Engineer: The target is the FAD assembly factor SdhE from Piscirickettsiaceae: MALSQIERLKMLRLACRRGNSETESLLMAYWQNLFAMAEESGLNETRLTQFERLLQVNDQDLMQWCLRPDTAPDEWQPMLEAIRAAYRNASESNVWPAP

The starting antibody Fv, numbered sequentially along each chain, is: VH: QVQLQESGPGLVKPSETLSLTCTVSGGSISSGRYRWGWIRQPPGKGLEWIGSISRRGITFYNPSLKSRVTISVDTSKNQFSLKMNSMTAADTAVYYCARGARARPSGRGYLYAFLFDYWGQGTLVTVSS VL: QSALTQPPSVSGAPGQRVAISCTGSSANIEEGPGVHWYQQLPRTAPKLLIYGDSNRPSGVPDRFSGSQSGTSASLVITGLQPEDEADYFCQSDGDDNTVQVFGTGTKVTVL

Analyst: The structures are computed rather than measured, so every effect on binding is a prediction.

Engineer: What happens with heavy-chain R33K and R35Q plus light-chain T98F?

Analyst: Predicted binding is greatly reduced, and the mutant cannot be placed reliably. Originally, heavy-chain R33 rests against target E40, R35 forms a salt bridge with target E39, and light-chain T98 meets target K10 and F35. Neutral glutamine cannot replace that charge pairing, which may matter. The starting design remains the template.

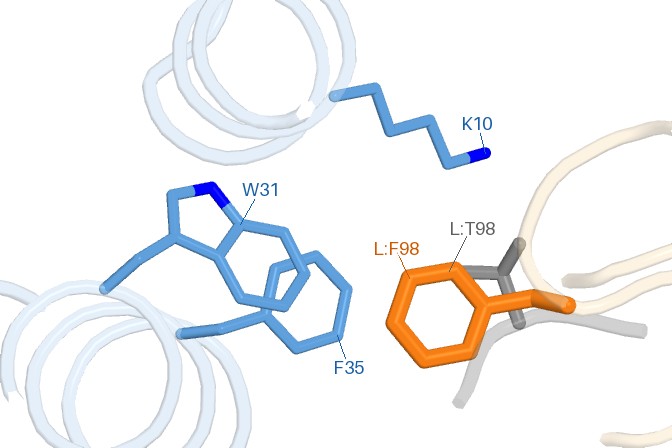
Light-chain T98F near target K10, W31 and F35, with the old side chain gray, the new one orange and target residues blue. The close-ups each come from a single predicted structure, whose polar contacts are dashed; only those that persist from model to model count as bonds in the text.

Engineer: And heavy-chain G109K with light-chain D93E and T98F?

Analyst: Predicted binding is improved, and this becomes the template. Where glycine only grazed target A90, K109 reaches S25 and M28 and pairs with E24. F98 keeps threonine's contacts and adds target W31, plausibly because a ring suits this aromatic patch. Light-chain 93 has no steady contact either way.

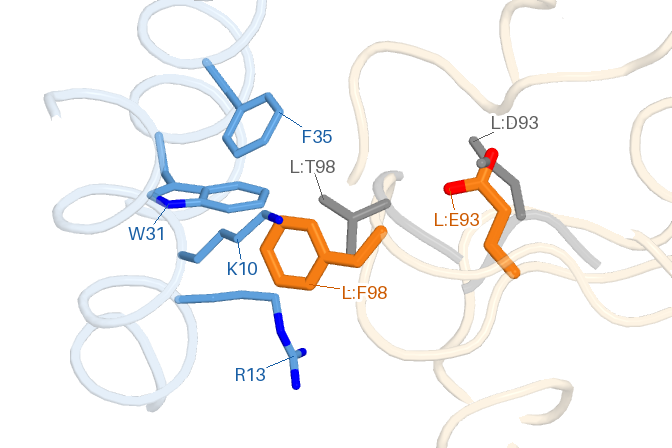
Light-chain T98F and D93E with target K10, R13, W31 and F35.

Engineer: How about heavy-chain R56G and R104K with light-chain D95Y?

Analyst: Predicted binding is much weaker, so the template stays. Glycine gives up R56's hydrogen bond to the target A38 backbone and most of its contact along E39 to S41. K104 still bonds to the target A90 backbone, and Y95 gains contact with R13, L14, R17 and M28, but apparently neither compensates.

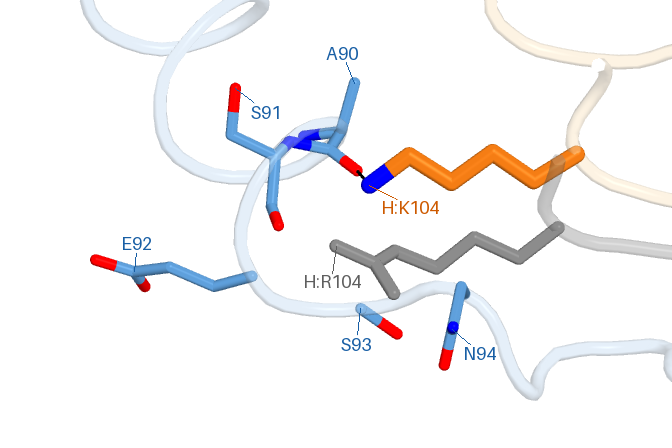
Heavy-chain R104K beside target A90 to N94.

Engineer: What do heavy-chain Y34F, T59I and F114L do?

Analyst: They sharply reduce predicted binding. Positions 34 and 59 have no steady target contact before or after, and 114 loses only a faint touch on target E39. Yet the antibody repositions and heavy-chain S54 loses E39, suggesting an indirect effect through loop shape.

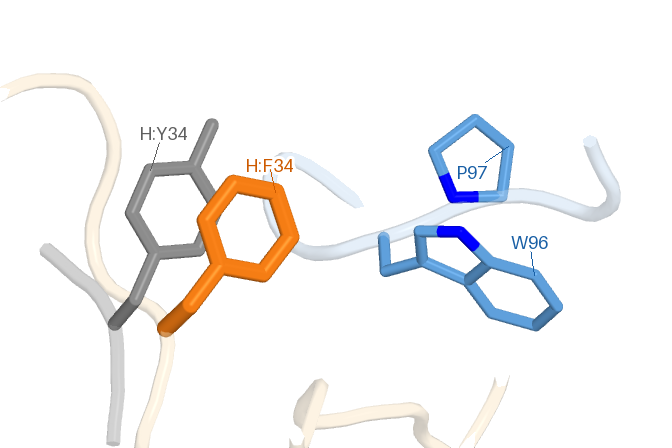
Heavy-chain Y34F with target W96 and P97.

Engineer: Next, heavy-chain F60Y, K109L and F114M?

Analyst: Predicted binding is far weaker. Y60 adds contact with target K10 and a hydrogen bond to E39, but L109 loses the E24 salt bridge and M114 leaves E39. Heavy-chain R102's salt bridge with target E40 also disappears. The new hydrogen bond evidently cannot rescue this combination.

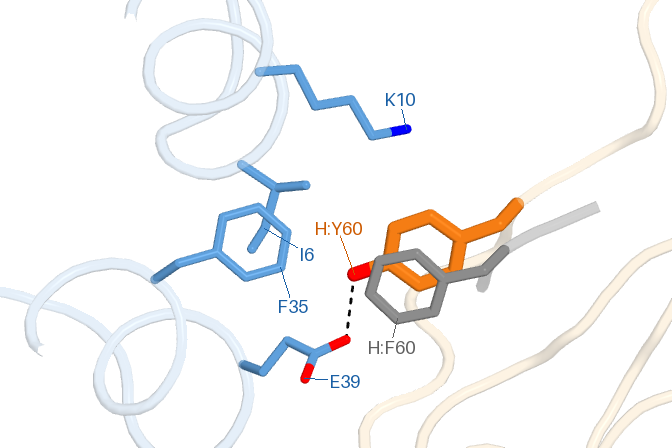
Heavy-chain F60Y among target I6, K10, F35 and E39.

Engineer: What about heavy-chain Y34P and D117E with light-chain F98Y?

Analyst: This greatly reduces predicted binding. Y98 keeps target K10 but loses W31 and F35, perhaps because a hydroxyl fits poorly there. E117 gives up aspartate's contact with target W96. P34 makes no steady contact, though proline could distort its loop.

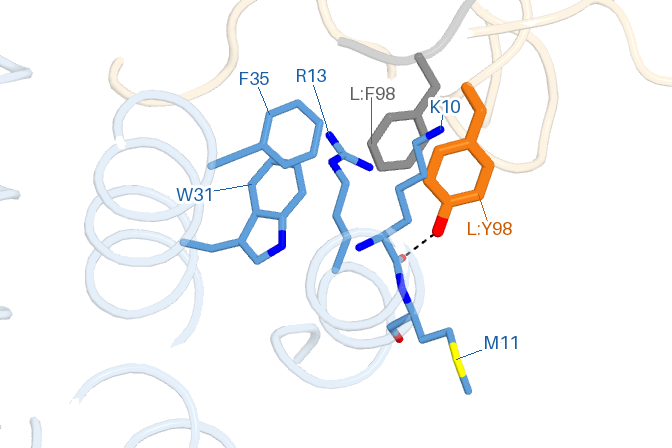
Light-chain F98Y near target K10, R13, W31 and F35.

Engineer: Suppose we take heavy-chain R33K with light-chain P33L and D95E?

Analyst: Predicted binding is stronger, giving a new template. K33 loses arginine's salt bridge with target E40, L33 newly brushes target R13, and E95 turns a faint R13 contact into a backbone hydrogen bond. The antibody settles differently, bringing heavy-chain R104 against target V95 and Y110 against A29, which may help. With R33K and T98F both tolerated, R35Q looks the likeliest cause of the first mutant's loss.

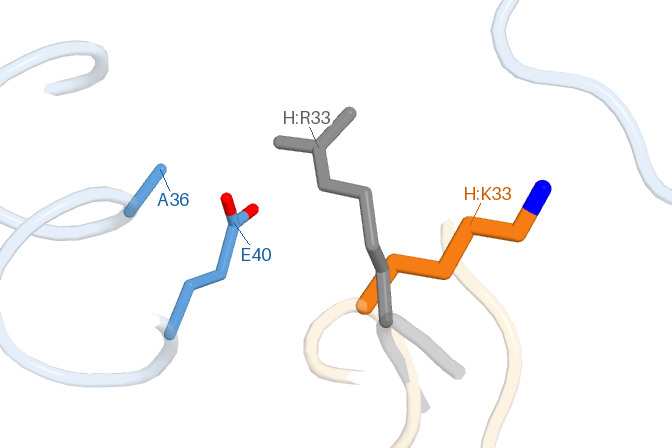
Heavy-chain R33K beside target A36 and E40.

Engineer: And heavy-chain S54G, Y110N and D117P?

Analyst: Predicted binding is reduced by a wide margin, and the template holds. Y110 lay across target S25, M28, A29 and Y87. Asparagine bonds to the S25 backbone but loses M28 and Y87, probably covering too little of that surface. G54 loses target E39, while P117 picks up W96.

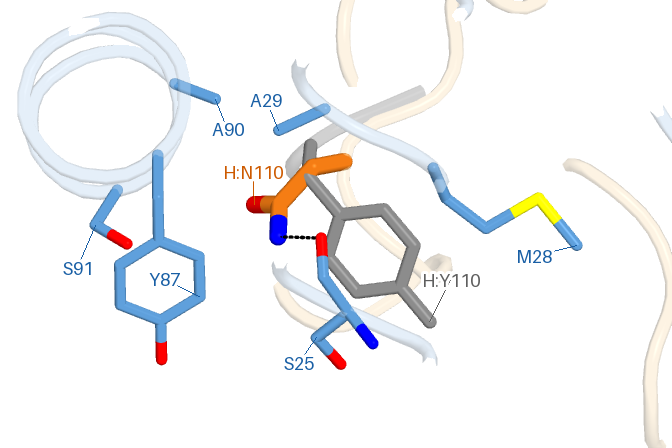
Heavy-chain Y110N with target S25, M28, A29 and Y87.

Engineer: How do heavy-chain I58D and K109N fare with light-chain E95Q?

Analyst: Predicted binding is improved, and all three enter the template. D58 keeps target I6 but leaves E39. K109 already only skimmed target A90, so asparagine sacrifices little, and Q95 preserves the backbone bond to R13. The gain may come from neighbors: heavy-chain R35 lies closer against target E39, R56 bonds to the S41 backbone, and T59's backbone bonds to K10.

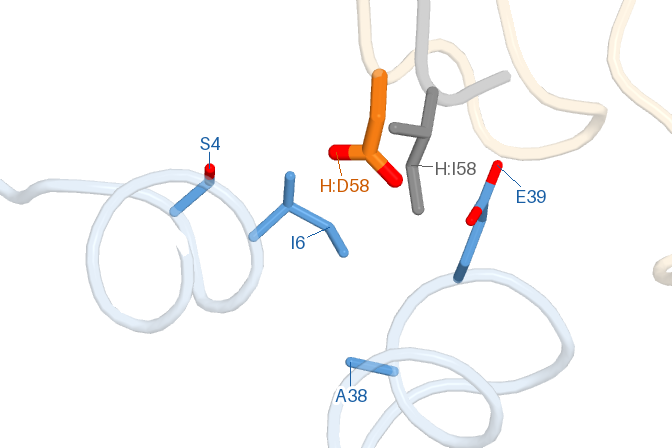
Heavy-chain I58D near target S4, I6, A38 and E39.

Engineer: What of heavy-chain R35N with light-chain D96Q and F98I?

Analyst: Predicted binding is much weaker, with no dependable model of the complex, so the template is kept. The mutations remove the charges pairing R35 with target E39 and D96 with target R13 and R17, along with the ring beside W31 and F35. Any of these could be responsible.

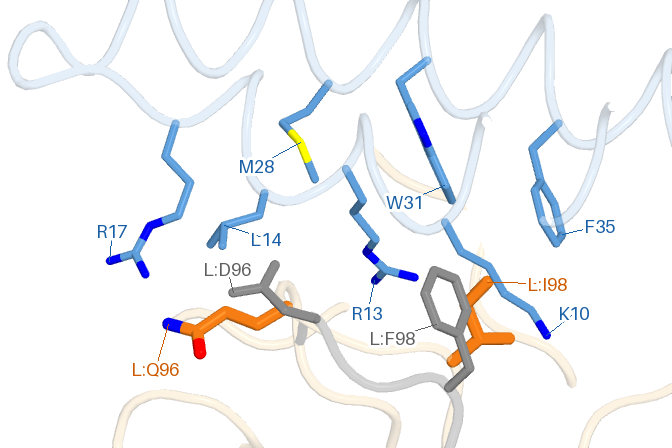
Light-chain F98I and D96Q with target R13, R17, W31 and F35.

Engineer: Then heavy-chain S54D and F60W with light-chain D96F?

Analyst: These reduce predicted binding. D54 puts a negative charge near target E39, where serine sat neutrally. F96 adds target M28 but forfeits the salt bridges to R13 and R17, and W60 adds E39. The extra contact seems not to offset the poorer charge matching.

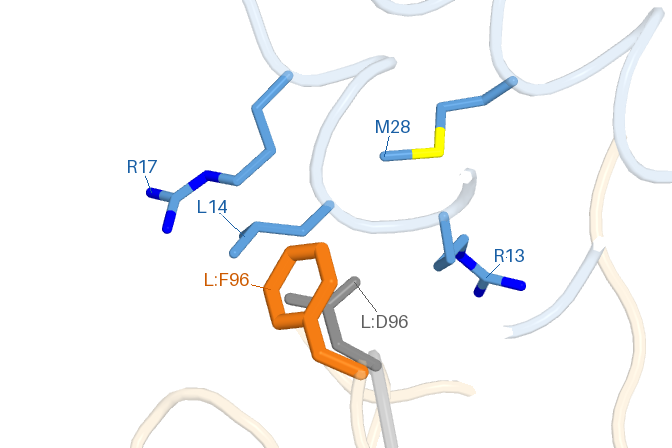
Light-chain D96F among target R13, L14, R17 and M28.

Engineer: What follows from heavy-chain G32S, F60V and R102Y?

Analyst: A large reduction in predicted binding. F60 spanned target I6, K10 and F35, whereas the smaller valine hardly reaches I6. Y102 trades the E40 salt bridge for a hydrogen bond to E39 and contact with F35 and W96. S32 meets target E40 more fully, but the antibody moves, leaving heavy-chain D58 near the like-charged E39.

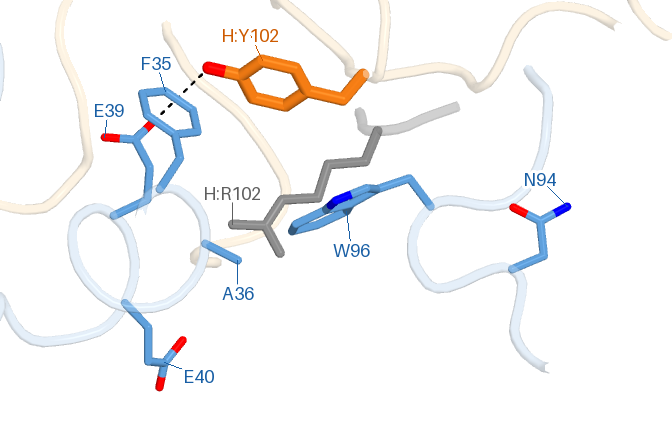
Heavy-chain R102Y with target F35, E39, E40 and W96.

Engineer: And heavy-chain K33N, R104M and L115F?

Analyst: Predicted binding is far weaker. Methionine stays against target A90 but cannot make R104's hydrogen bond to that backbone, and it loses V95. N33 gains contact with target E40, while position 115 remains peripheral. Heavy-chain Y110 also loses its bond to target S25, so the cost may be spread out.

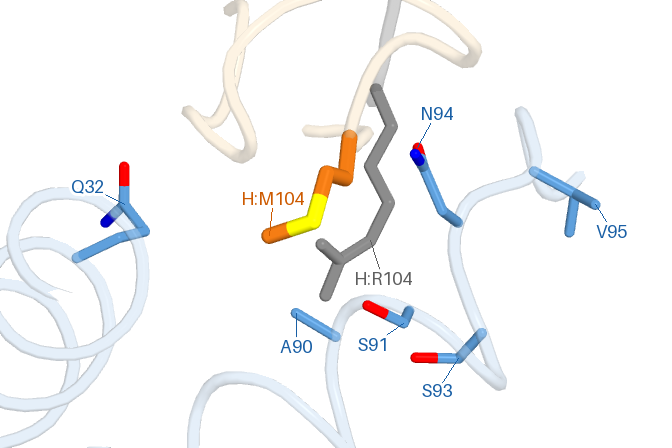
Heavy-chain R104M near target A90, S91 and V95.

Engineer: What about heavy-chain R35E, F60V and Y110S?

Analyst: They greatly reduce predicted binding and leave the antibody's placement uncertain. Glutamate would presumably repel target E39, which R35 attracted. Valine and serine are probably too small to replace the rings against target F35 and M28.

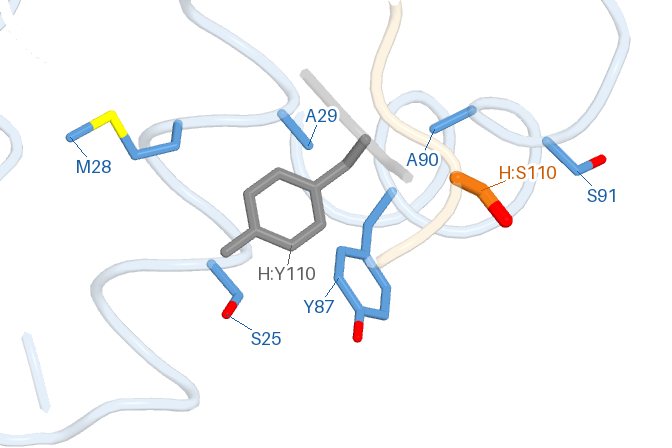
Heavy-chain Y110S laid onto the template's pose, with target S25, M28, A29 and Y87.

Engineer: How does the mutant with heavy-chain G32R, R102N and Y110V do?

Analyst: Its predicted binding is much weaker. N102 loses the salt bridge with target E40, and V110 retains none of tyrosine's contacts. R32 does reach E40, but without a salt bridge, so a positive charge nearby seems no substitute for R102.

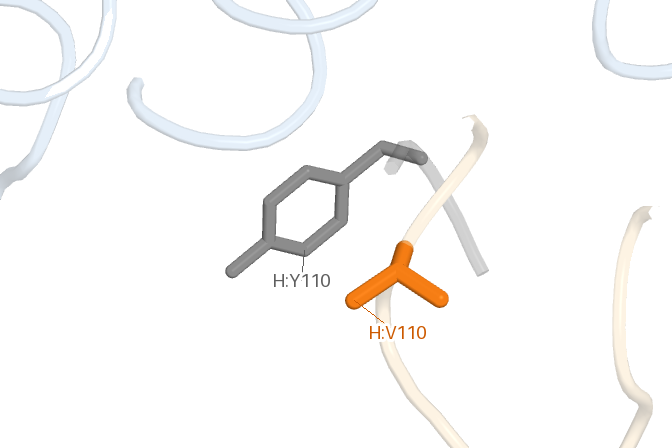
Heavy-chain Y110V, with the template laid onto the mutant's pose and no target residue close enough to draw.

Engineer: And heavy-chain F60Q and Y110T with light-chain Q95E?

Analyst: Predicted binding is sharply reduced, and no trustworthy arrangement emerges. Glutamate at light-chain 95 previously made the same backbone bond to target R13 as glutamine. Suspicion therefore falls mainly on losing the rings that covered target F35 and M28.

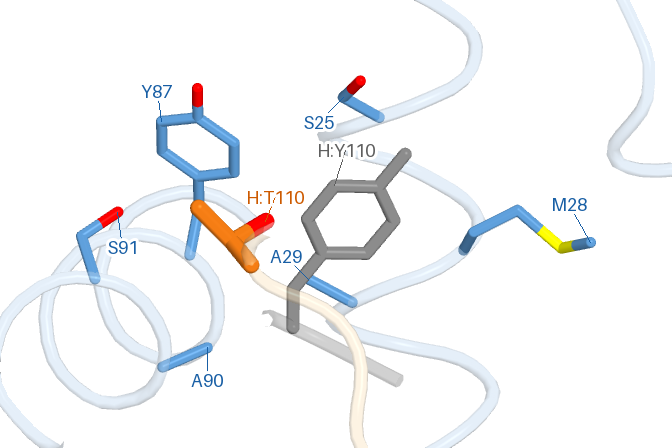
Heavy-chain Y110T with target S25, M28, A29 and Y87.

Engineer: What happens with heavy-chain R35H, S54P and R56Y?

Analyst: Predicted binding is far weaker, and the new contacts cannot be read reliably. Histidine is shorter than R35 and mostly uncharged, so it likely pairs poorly with target E39. Proline may strain the loop beside E39, and tyrosine is unlikely to reproduce R56's bonds to the target A38 and S41 backbone.

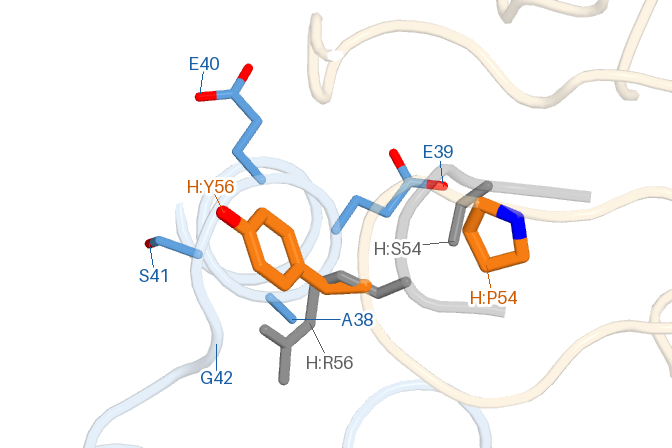
Heavy-chain R56Y and S54P along target A38 to G42.

Engineer: Which design comes out best overall?

Analyst: The last template, with a confidently modeled interface and much stronger predicted binding than the start. It carries heavy-chain R33K, I58D and G109N, and light-chain P33L, D93E, D95Q and T98F: VH: QVQLQESGPGLVKPSETLSLTCTVSGGSISSGKYRWGWIRQPPGKGLEWIGSISRRGDTFYNPSLKSRVTISVDTSKNQFSLKMNSMTAADTAVYYCARGARARPSGRNYLYAFLFDYWGQGTLVTVSS VL: QSALTQPPSVSGAPGQRVAISCTGSSANIEEGLGVHWYQQLPRTAPKLLIYGDSNRPSGVPDRFSGSQSGTSASLVITGLQPEDEADYFCQSEGQDNFVQVFGTGTKVTVL

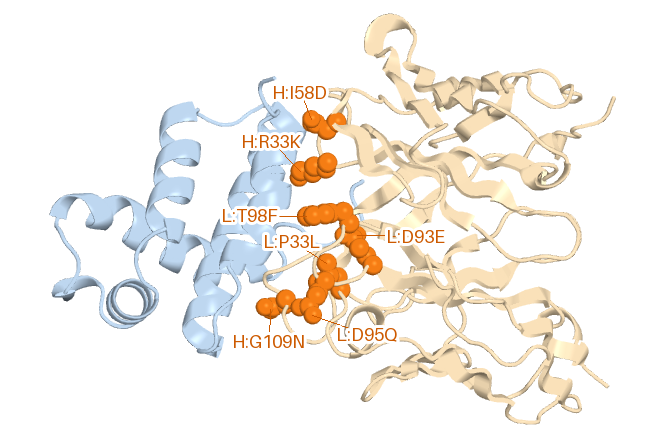
The final complex, with the target pale blue, the antibody pale orange and side chains that differ from the start as orange spheres.

Engineer: So what does this target want from a binder?

Analyst: Mutations came in groups, so individual roles are inferences. The predictions favor matched charges: heavy-chain R35 and R102 against target E39 and E40, and light-chain D96 against target R13 and R17. They also favor arginines at heavy-chain 56 and 104, where they bond to the target's backbone.

Aromatic rings supply much of the remaining fit: heavy-chain F60 over target I6, K10 and F35, heavy-chain Y110 across S25, M28, A29 and Y87, and light-chain F98 beside W31 and F35. Heavy-chain 109 and light-chain 95 appear more tolerant.

The predictions argue against replacing heavy-chain R35, making heavy-chain 54 acidic, shrinking those rings, adding hydroxyls to the two phenylalanines, or trading the central salt bridges for bulk.